The target is the DUF2795 domain-containing protein from Methanoculleus.

Target sequence: MEVIETALPTAMTNSRIHEYLREAPYPATRQALVDRARKTGAPGDILRALERLPERLYASPDAVIETIGMLV

Starting antibody, heavy and light variable domains: VH: EVQLVESGGGLVQPGGSLRLSCAASGFSISDYAIHWVRQAPGKGLEWVAYIDLDVGTISYADSVKGRFTISADTSKNTAYLQMNSLRAEDTAVYYCARDLSEFLRLFGYWGQGTLVTVSS VL: DIQMTQSPSSLSASVGDRVTITCRASQSIYSFLAWYQQKPGKAPKLLIYSASRLQSGVPSRFSGSRSGTDFTLTISSLQPEDFATYYCQQGLWFSDTLTFGQGTKVEIK

The two are predicted to dock like this:
């Protein structure tokens, strides 16, 4: 019997995605983005999104976020 | 095949309570967010709440905060919307919907809807 | 909250017409935008996701485009089954809330 999940926290943490992307060495590879985000303590959903990025050079945080919006 | 089936709608007086159910099949509610979206008669779509068991978060629209509670039972693969302190403006068809993917809060799958009428 | 301003609220058109519907977001939502079609008594149906991607099974006369925070749904040649209400919706996954446009009813002229 699985437990009903009624006390989950309110969704507030994902608004900080830019903070986890700002410090990467742009133009950045996928691995550089993952490594930097992990070092700064990014939550698992951000790390999973970064790990799914295509292999290429990313010019900016906005380019990263745009690319995440194309993942299905 | 992904399917979502709502139930629990009905007629209730103002100040009353109802619990809606969204039974999911073809996927695990542990892996995708489940949303409630409502539509008042003759009006547009309004997002109400979501539960995301994978991320471990819940969110509510301002119009329902403090009155509605979203929850889930993974053993039944079912999400719930507990609606308390109901008002006439809560009268609507209530749909449950699932995200297209983990990173796209865009609704690829919808239930048929269940009608909630709040009337004296 | 991110406001989605959809226009027009309604339009009348004939079979074969080119129809455009627009949405404007109050701030950047990148390409995290969907378009839905809804017929009376039915659940909405996803047409376009990620601003310009056509959902499986949706006819190619439907297309979506983006310019900054302005989004457009185009029906290149309106068919009888396209008379419906259309909604845009922002789904930015790192936002707390989701919002729909007010809807556009497409009616037969």

Both the structures and the outcomes below are computed, not measured: each complex is predicted, and each verdict is a score of its predicted binding interface. Residues are counted sequentially along each chain.

## Candidate 1: heavy G56K/S101R, light R53M

Problem: The starting antibody is the current lead. Would you expect heavy G56K/S101R with light R53M to help this binder engage the target?

Solution: No, the combination is predicted to hinder engagement, so the starting antibody stays the lead. In it, heavy Ser101 (CDR-H3) packs against target Val72, while heavy Gly56 (CDR-H2) only grazes Leu8 and Pro9, and light Arg53 (CDR-L2) only grazes Met70. With the substitutions, the model finds no placement it can trust, so there are no new contacts to read. One plausible factor is Arg101, which brings a long, charged side chain to a spot beside oily Val72. The three changes are not separated, though.

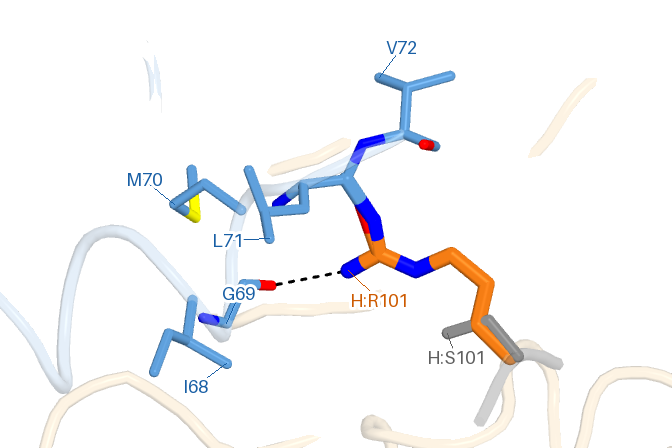
Heavy S101R, with the old side chain in gray, the new one in orange and target residues Ile68, Gly69, Met70, Leu71 and Val72 in blue. Here and below, any dashes link polar atoms that lie close in one sampled model; the text counts only contacts that most of the models share.

## Candidate 2: heavy V55F/F103L

Problem: Is heavy V55F/F103L something you'd regret ordering, binding-wise?

Solution: Probably; binding is predicted to get worse, and the starting antibody remains the current lead. There, heavy Val55 (CDR-H2) packs on target Asp45, and heavy Phe103 (CDR-H3) reaches across Arg48, Ala49, Arg52, Ile68 and Leu71. The new complex has no reliable predicted placement, so the fate of those contacts is unknown. Leucine is smaller than phenylalanine and may cover less of that broad patch, but the contacts cannot say which substitution matters.

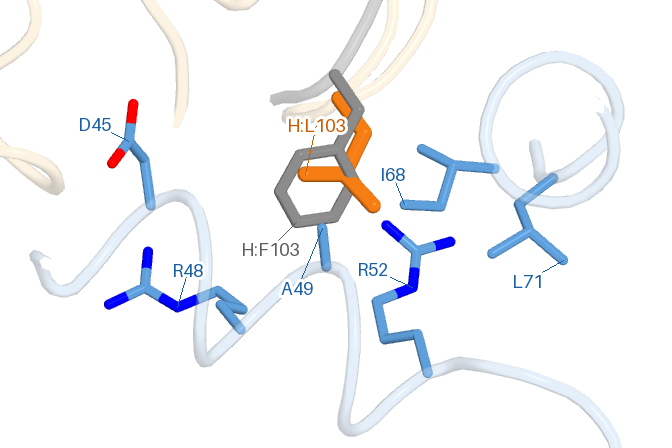
Heavy F103L beside target residues Asp45, Arg48, Ala49, Arg52, Ile68 and Leu71.

## Candidate 3: light S31V/F94Y

Problem: Up, down, or flat: where does predicted binding go after light S31V/F94Y?

Solution: Up. The candidate is predicted to bind better and becomes the current lead, so light Val31 and Tyr94 are carried forward. Ser31 (CDR-L1) hydrogen-bonds to target Glu66; Val31 gives that up and packs on Gly69 and Met70 instead. Tyr94 (CDR-L3) keeps Phe94's packing on Asn14, Ile17 and Ile65, and its backbone now hydrogen-bonds to Asn14. Elsewhere, light Trp93 gains a hydrogen bond to Asp45, and heavy Ile58 packs on Glu5. An oily valine plausibly suits the neighborhood of Met70, but the two substitutions share the credit.

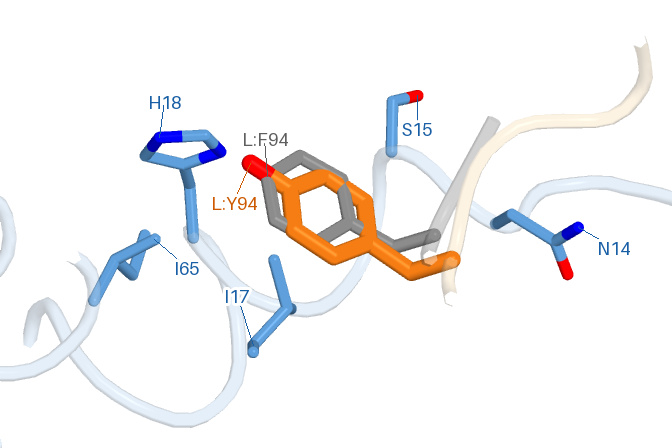
Light F94Y beside target residues Asn14, Ser15, Ile17, His18 and Ile65.

## Candidate 4: heavy V55F/F103L

Problem: The same heavy pair now goes onto the new lead. Would V55F/F103L make the binder better?

Solution: Probably not; predicted binding looks worse, and the lead is unchanged. This time the model does place the complex. Phe55 still packs on target Asp45 and adds Arg48. Leu103 keeps Ala49 and Arg52 but loses the contacts Phe103 makes with Arg48 and Ile68. On the light chain, Trp93 loses its hydrogen bond to Asp45, and Tyr94 no longer packs on Ile65. The smaller leucine covering less surface may contribute, and what Phe55 gains does not make up the difference.

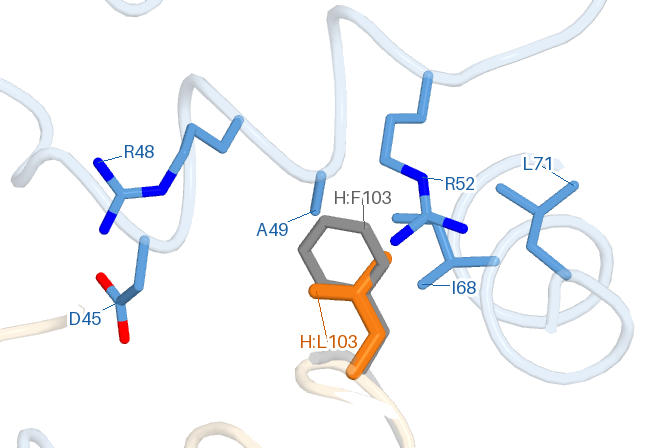
Heavy F103L, in the second lead, beside target residues Asp45, Arg48, Ala49, Arg52, Ile68 and Leu71.

## Candidate 5: heavy V55F/E102Q

Problem: Would you expect heavy V55F/E102Q to help this binder engage the target?

Solution: No, it is predicted to hinder engagement, and the current lead stands. Phe55 again packs on target Asp45 and Arg48. At position 102 in CDR-H3, Glu102 packs on Arg48 and forms a salt bridge with it, whereas Gln102 loses both and merely brushes Arg52. Light Trp93 also loses its hydrogen bond to Asp45, and heavy Ile58 its packing on Glu5. Glutamine is neutral, so it cannot replace the salt bridge; losing all contact with Arg48 is a likely part of the cost, though V55F is present too.

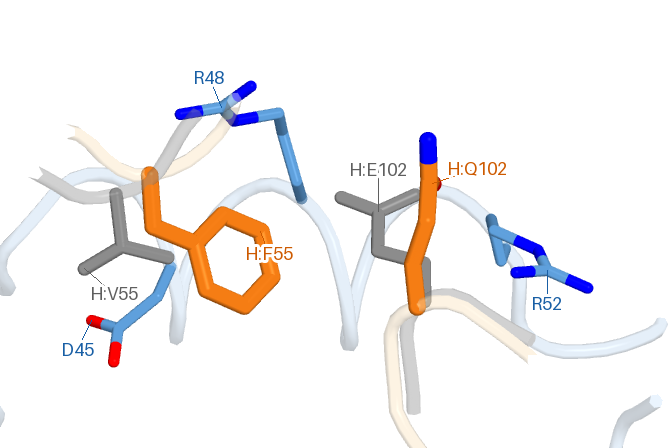
Heavy V55F and E102Q beside target residues Asp45, Arg48 and Arg52.

## Candidate 6: heavy F103S, light Y49Q/Y94F

Problem: Is heavy F103S with light Y49Q/Y94F something you'd regret ordering, binding-wise?

Solution: Probably; binding is predicted to get far worse, and the lead stays as it is. Three contact points change together. Heavy Phe103 packs on target Arg48, Ala49, Arg52 and Ile68; light Tyr49, a framework residue, packs on Val72; light Tyr94 packs on Asn14, Ile17 and Ile65. None of the replacements has a dependable predicted position. Serine is small and polar, so it probably cannot fill the space of a phenylalanine ring, but the individual shares of the loss are unknown.

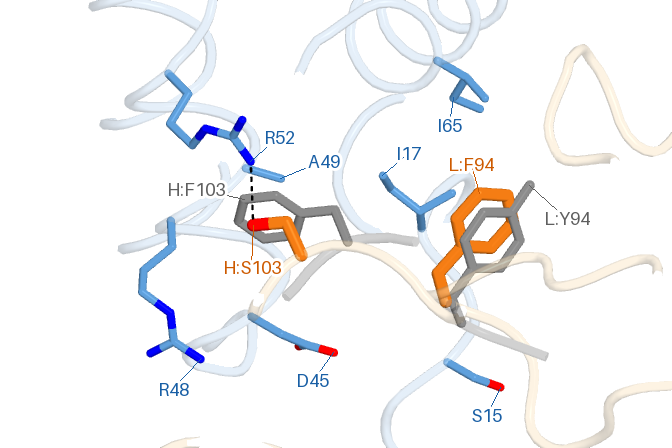
Light Y94F and heavy F103S beside target residues Ser15, Ile17, Asp45, Arg48, Ala49, Arg52 and Ile65.

## Candidate 7: heavy L104E, light F32W/D96E

Problem: Up, down, or flat: where does predicted binding go after heavy L104E with light F32W/D96E?

Solution: Down, and by a large margin, so the current lead is kept. Heavy Leu104 (CDR-H3) packs on target Gly69, and light Phe32 (CDR-L1) packs on Ile68 and Gly69. Light Asp96 (CDR-L3) only skims Ala11, Met12 and Thr13. The model cannot settle how the altered antibody sits, so no replacement contacts can be described. Glu104 puts a negative charge where an oily side chain had been, which is a reasonable suspect, but no substitution is tested alone.

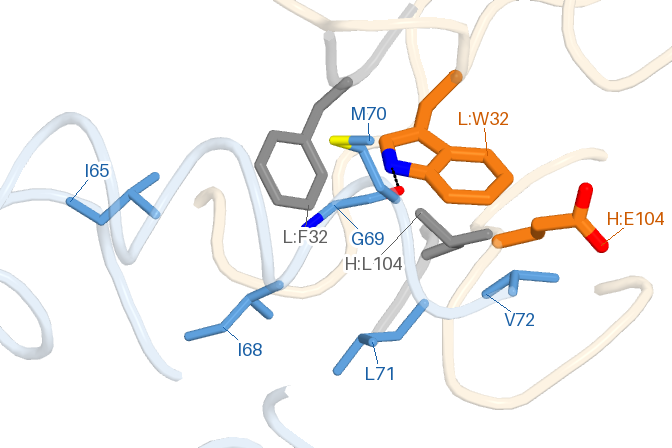
Light F32W and heavy L104E beside target residues Ile65, Ile68, Gly69, Met70, Leu71 and Val72.

## Candidate 8: heavy F103L, light V31R/Y49F

Problem: Would heavy F103L with light V31R/Y49F make the binder better?

Solution: Probably not; predicted binding looks worse, and the lead does not change. Leu103 keeps target Ala49 and Arg52 and picks up Leu71, but loses Arg48 and Ile68. Arg31 still packs on Met70 but not on Gly69. Phe49 holds Val72 just as Tyr49 does. Light Phe32 gains packing on Ile65, while light Trp93 loses its hydrogen bond to Asp45. Arg31 adds a charge where an oily valine sat, which may hurt, but F103L changes contacts as well.

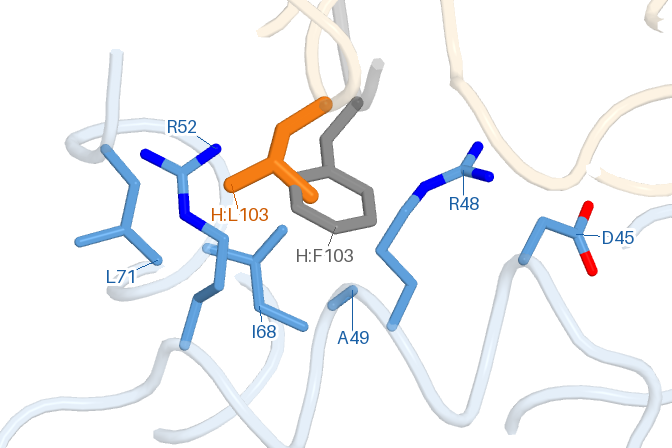
Heavy F103L, in this combination, beside target residues Asp45, Arg48, Ala49, Arg52, Ile68 and Leu71.

## Candidate 9: heavy L53T, light Y49S/S50L

Problem: Would you expect heavy L53T with light Y49S/S50L to help this binder engage the target?

Solution: No, it is predicted to hinder engagement badly, and the current lead remains. The heavy side actually gains: Thr53 (CDR-H2) packs on target Ile4, where Leu53 only grazes Leu8, and nearby heavy residues find new contacts on Val3, Ile4 and Thr6. The light side loses. Ser49 and Leu50 make no lasting contact, so Tyr49's packing on Val72 and Ser50's hydrogen bond to the backbone of Gly69 both go. Leucine's side chain cannot form that hydrogen bond, which likely accounts for some of the damage.

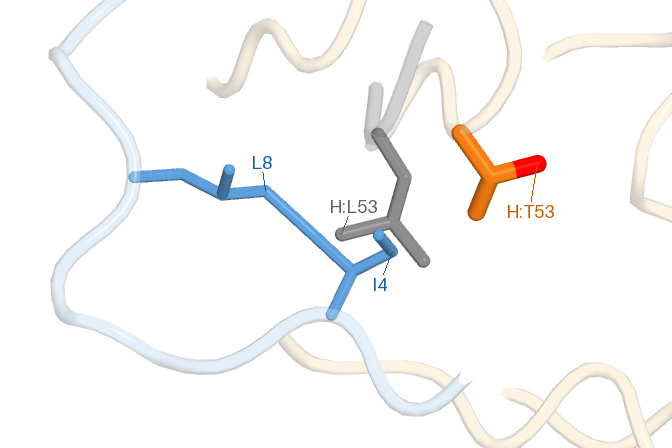
Heavy L53T beside target residues Ile4 and Leu8.

## Candidate 10: heavy S59T, light Y30L/R53N

Problem: Is heavy S59T with light Y30L/R53N something you'd regret ordering, binding-wise?

Solution: Probably; binding is predicted to get far worse, and the lead is retained. Light Leu30 (CDR-L1) still packs on target Asp62, Ile65 and Glu66, but Tyr30's hydrogen bonds to His18 and Asp62 vanish. Light Asn53 loses Arg53's packing on Met70 and its hydrogen bond to that residue's backbone. Heavy Thr59 (CDR-H2) grazes Ala11 much as Ser59 does. The salt bridges from heavy Asp54 and Glu102 to Arg48 also disappear. Leucine's lack of any hydrogen-bonding group is one likely contributor.

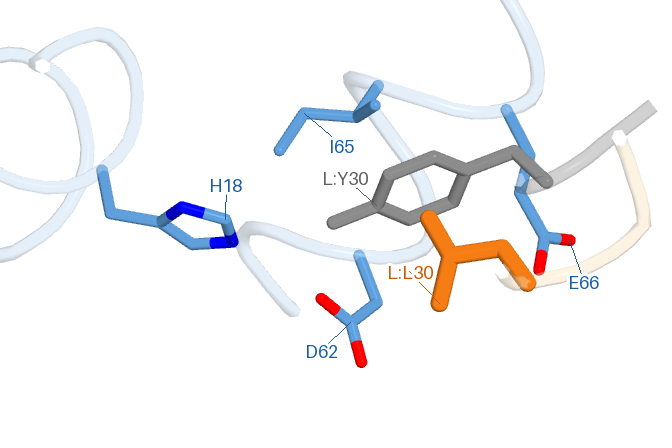
Light Y30L beside target residues His18, Asp62, Ile65 and Glu66.

## Candidate 11: light Y30R/F32Y/Y94D

Problem: Up, down, or flat: where does predicted binding go after light Y30R/F32Y/Y94D?

Solution: Down, and steeply; the current lead holds. Arg30 forms a salt bridge with target Asp62 but gives up Tyr30's contacts with His18, Ile65 and Glu66. Tyr32 gains hydrogen bonds to the backbones of Ile65 and Gly69, yet no longer packs on Ile68. Asp94 barely reaches the loop and helix start that Tyr94 packs against, from Asn14 to Ile17. A small, charged aspartate is probably a poor stand-in for an aromatic ring beside isoleucines, and the new polar contacts do not rescue the candidate.

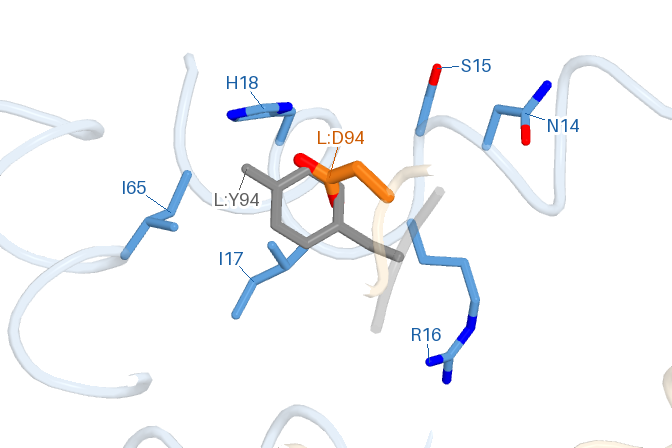
Light Y94D beside target residues Asn14, Ser15, Arg16, Ile17, His18 and Ile65.

## Candidate 12: heavy G56R, light W93F/D96S

Problem: Would heavy G56R with light W93F/D96S make the binder better?

Solution: Probably, yes. Predicted binding improves, and heavy Arg56 with light Phe93 and Ser96 are carried into a new lead. Arg56 forms a salt bridge with target Glu5 and packs on Leu8. Phe93 loses Trp93's hydrogen bond to Asp45 but packs on Ile17, Asp45, Ile46, Ala49 and Ile68. Ser96 packs on Ala11 and hydrogen-bonds to Thr13. Heavy Asp52 newly pairs with Arg48, while heavy Glu102 loses its salt bridge there. The opposite charges of Arg56 and Glu5 may help, but the gain belongs to the set.

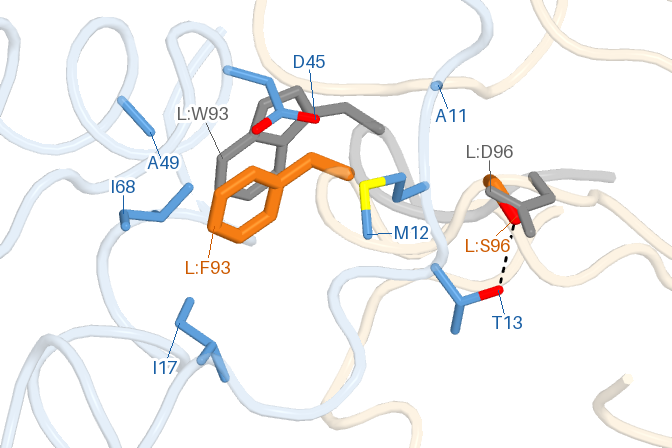
Light W93F and D96S beside target residues Ala11, Met12, Thr13, Ile17, Asp45, Ala49 and Ile68.

## Candidate 13: heavy D52E/L104Q

Problem: Would you expect heavy D52E/L104Q to help this binder engage the target?

Solution: No, it is predicted to hinder engagement severely, so the lead stays put. Glu52 (CDR-H2) keeps the salt bridge with target Arg48. Gln104 swaps Leu104's packing on Gly69 for hydrogen bonds to the backbones of Gly69 and Leu71, and light Phe32 loses its packing on Ile65. A polar side chain in place of an oily one may be costly here, even with new hydrogen bonds, but the contacts do not fully explain so large a drop.

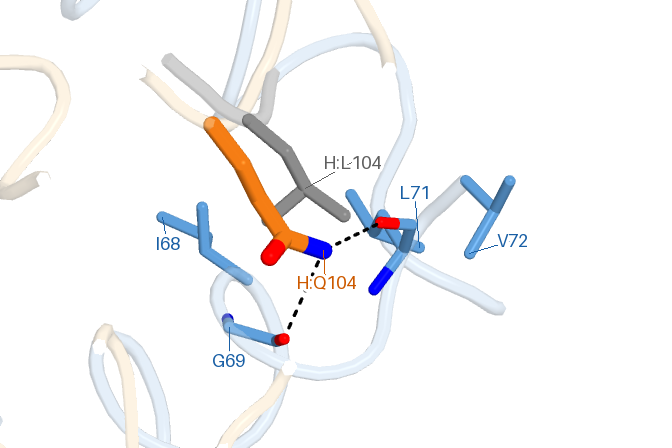
Heavy L104Q beside target residues Ile68, Gly69, Leu71 and Val72.

## Candidate 14: heavy R56S/E102V/F103L

Problem: Is heavy R56S/E102V/F103L something you'd regret ordering, binding-wise?

Solution: No, it is predicted to improve binding, and heavy Ser56, Val102 and Leu103 join the new lead. The contact list alone would not suggest it. Ser56 gives up Arg56's salt bridge with target Glu5, and Val102 gives up Glu102's salt bridge with Arg52. Still, Val102 packs on Arg48 and Arg52 and keeps the backbone hydrogen bond to Arg48, and Leu103 holds the same Ala49, Arg52 and Leu71 that Phe103 touches in this lead. Keeping that packing may matter more than the lost charges, but the gain itself is not explained.

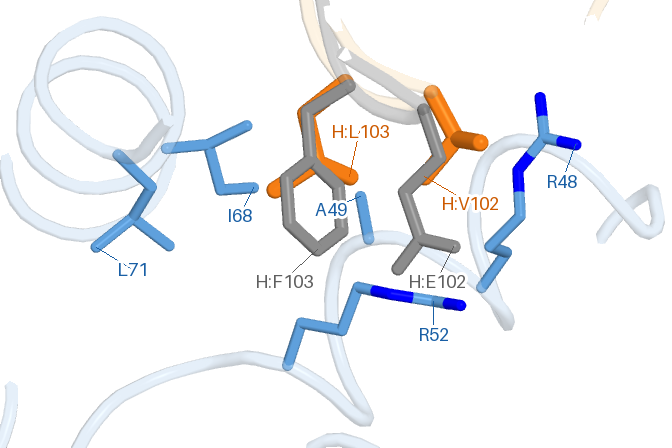
Heavy F103L and E102V beside target residues Arg48, Ala49, Arg52, Ile68 and Leu71.

## Candidate 15: heavy L103F, light F32Y/F93L

Problem: Up, down, or flat: where does predicted binding go after heavy L103F with light F32Y/F93L?

Solution: Down, by a wide margin, and the lead is kept. Phe103 holds all of Leu103's contacts and adds target Val72. Tyr32 keeps Phe32's packing and adds hydrogen bonds to the backbones of Ile65 and Gly69. Leu93, however, keeps only Ile68, losing Ile17, Asp45, Ile46 and Ala49. The smaller, non-aromatic leucine probably leaves much of that surface uncovered, which makes F93L the likeliest culprit without proving it.

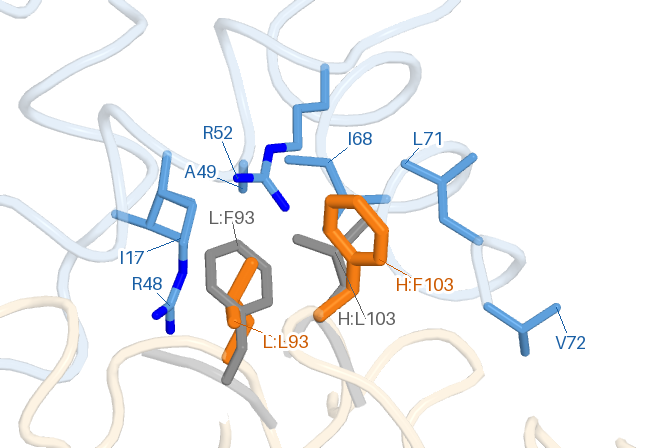
Heavy L103F and light F93L beside target residues Ile17, Arg48, Ala49, Arg52, Ile68, Leu71 and Val72.

## Candidate 16: light Y49L/Y94H

Problem: Would light Y49L/Y94H make the binder better?

Solution: Probably not; predicted binding looks far worse, and the current lead survives. Yet the contacts shift little. Leu49 packs on target Val72, which Tyr49 only skims in this lead. His94 keeps Ile17 and Ile46 and loses Ser15. On the heavy chain, Ile58 regains a backbone hydrogen bond with Pro9, and Leu103 adds Arg48. Histidine is more polar than tyrosine and may suit the isoleucines less, but these contacts do not account for the size of the drop.

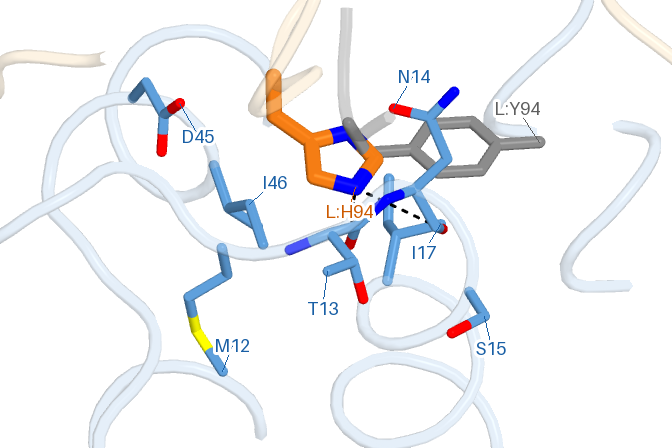
Light Y94H beside target residues Met12, Thr13, Asn14, Ser15, Ile17, Asp45 and Ile46.

## Candidate 17: light F32L/Y94I/S96D

Problem: Would you expect light F32L/Y94I/S96D to help this binder engage the target?

Solution: No, it is predicted to hinder engagement strongly, and the lead is unchanged. Leu32 only grazes target Gly69, where Phe32 packs on Ile65, Ile68 and Gly69. Ile94 keeps Ser15 but loses Ile17 and Ile46. Asp96, like Ser96, makes only light contact with the loop around Thr13. Light Tyr30 also loses its hydrogen bond to His18, and heavy Leu104 its packing on Gly69. Replacing two aromatic rings with smaller aliphatic side chains likely uncovers oily surface.

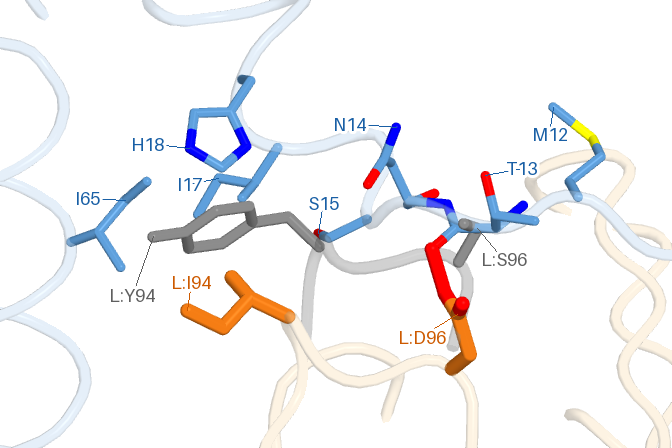
Light Y94I and S96D beside target residues Met12, Thr13, Asn14, Ser15, Ile17, His18 and Ile65.

## The final lead

The best design overall is candidate 14, predicted to bind far better than the starting antibody.

Final antibody, heavy and light variable domains: VH: EVQLVESGGGLVQPGGSLRLSCAASGFSISDYAIHWVRQAPGKGLEWVAYIDLDVSTISYADSVKGRFTISADTSKNTAYLQMNSLRAEDTAVYYCARDLSVLLRLFGYWGQGTLVTVSS VL: DIQMTQSPSSLSASVGDRVTITCRASQSIYVFLAWYQQKPGKAPKLLIYSASRLQSGVPSRFSGSRSGTDFTLTISSLQPEDFATYYCQQGLFYSSTLTFGQGTKVEIK

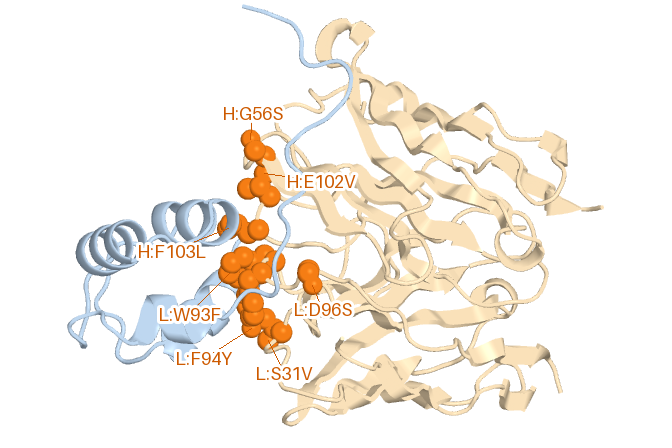
The whole final complex, with the target in pale blue, the binder in pale orange and the side chains that differ from the start as orange spheres.

## What this target wants from a binder

The predictions favor an oily, largely aromatic light chain against the target's helices. Position 93 does well as Phe on Ile17, Ile46, Ala49 and Ile68, and its one trial as Leu fares far worse. Tyr94 and Phe32 are best left alone: every later replacement sits in a losing combination, even F32Y with its added hydrogen bonds. Tyr30 is favored for pairing hydrogen bonds to His18 and Asp62 with packing; neither Leu nor Arg keeps both. Val31 suits Gly69 and Met70.

On the heavy chain, the predictions favor acidic Asp52 and Asp54 facing Arg48, although Asp54 is never varied. Position 102 needs to stay in contact with Arg48, which Val does and Gln does not. Position 103 wants an oily side chain, but Phe or Leu depends on the surroundings, since Leu loses in earlier leads and wins in a later one. Leu104 is favored over Glu or Gln beside Gly69. Position 56 is tolerant: Arg and Ser each appear in a winning set.

The predictions advise against placing charged or strongly polar side chains on the oily surface around Ile65 to Val72, and against trading packing for a new hydrogen bond. Most substitutions are tested only in groups, so these lessons are leads to check one at a time.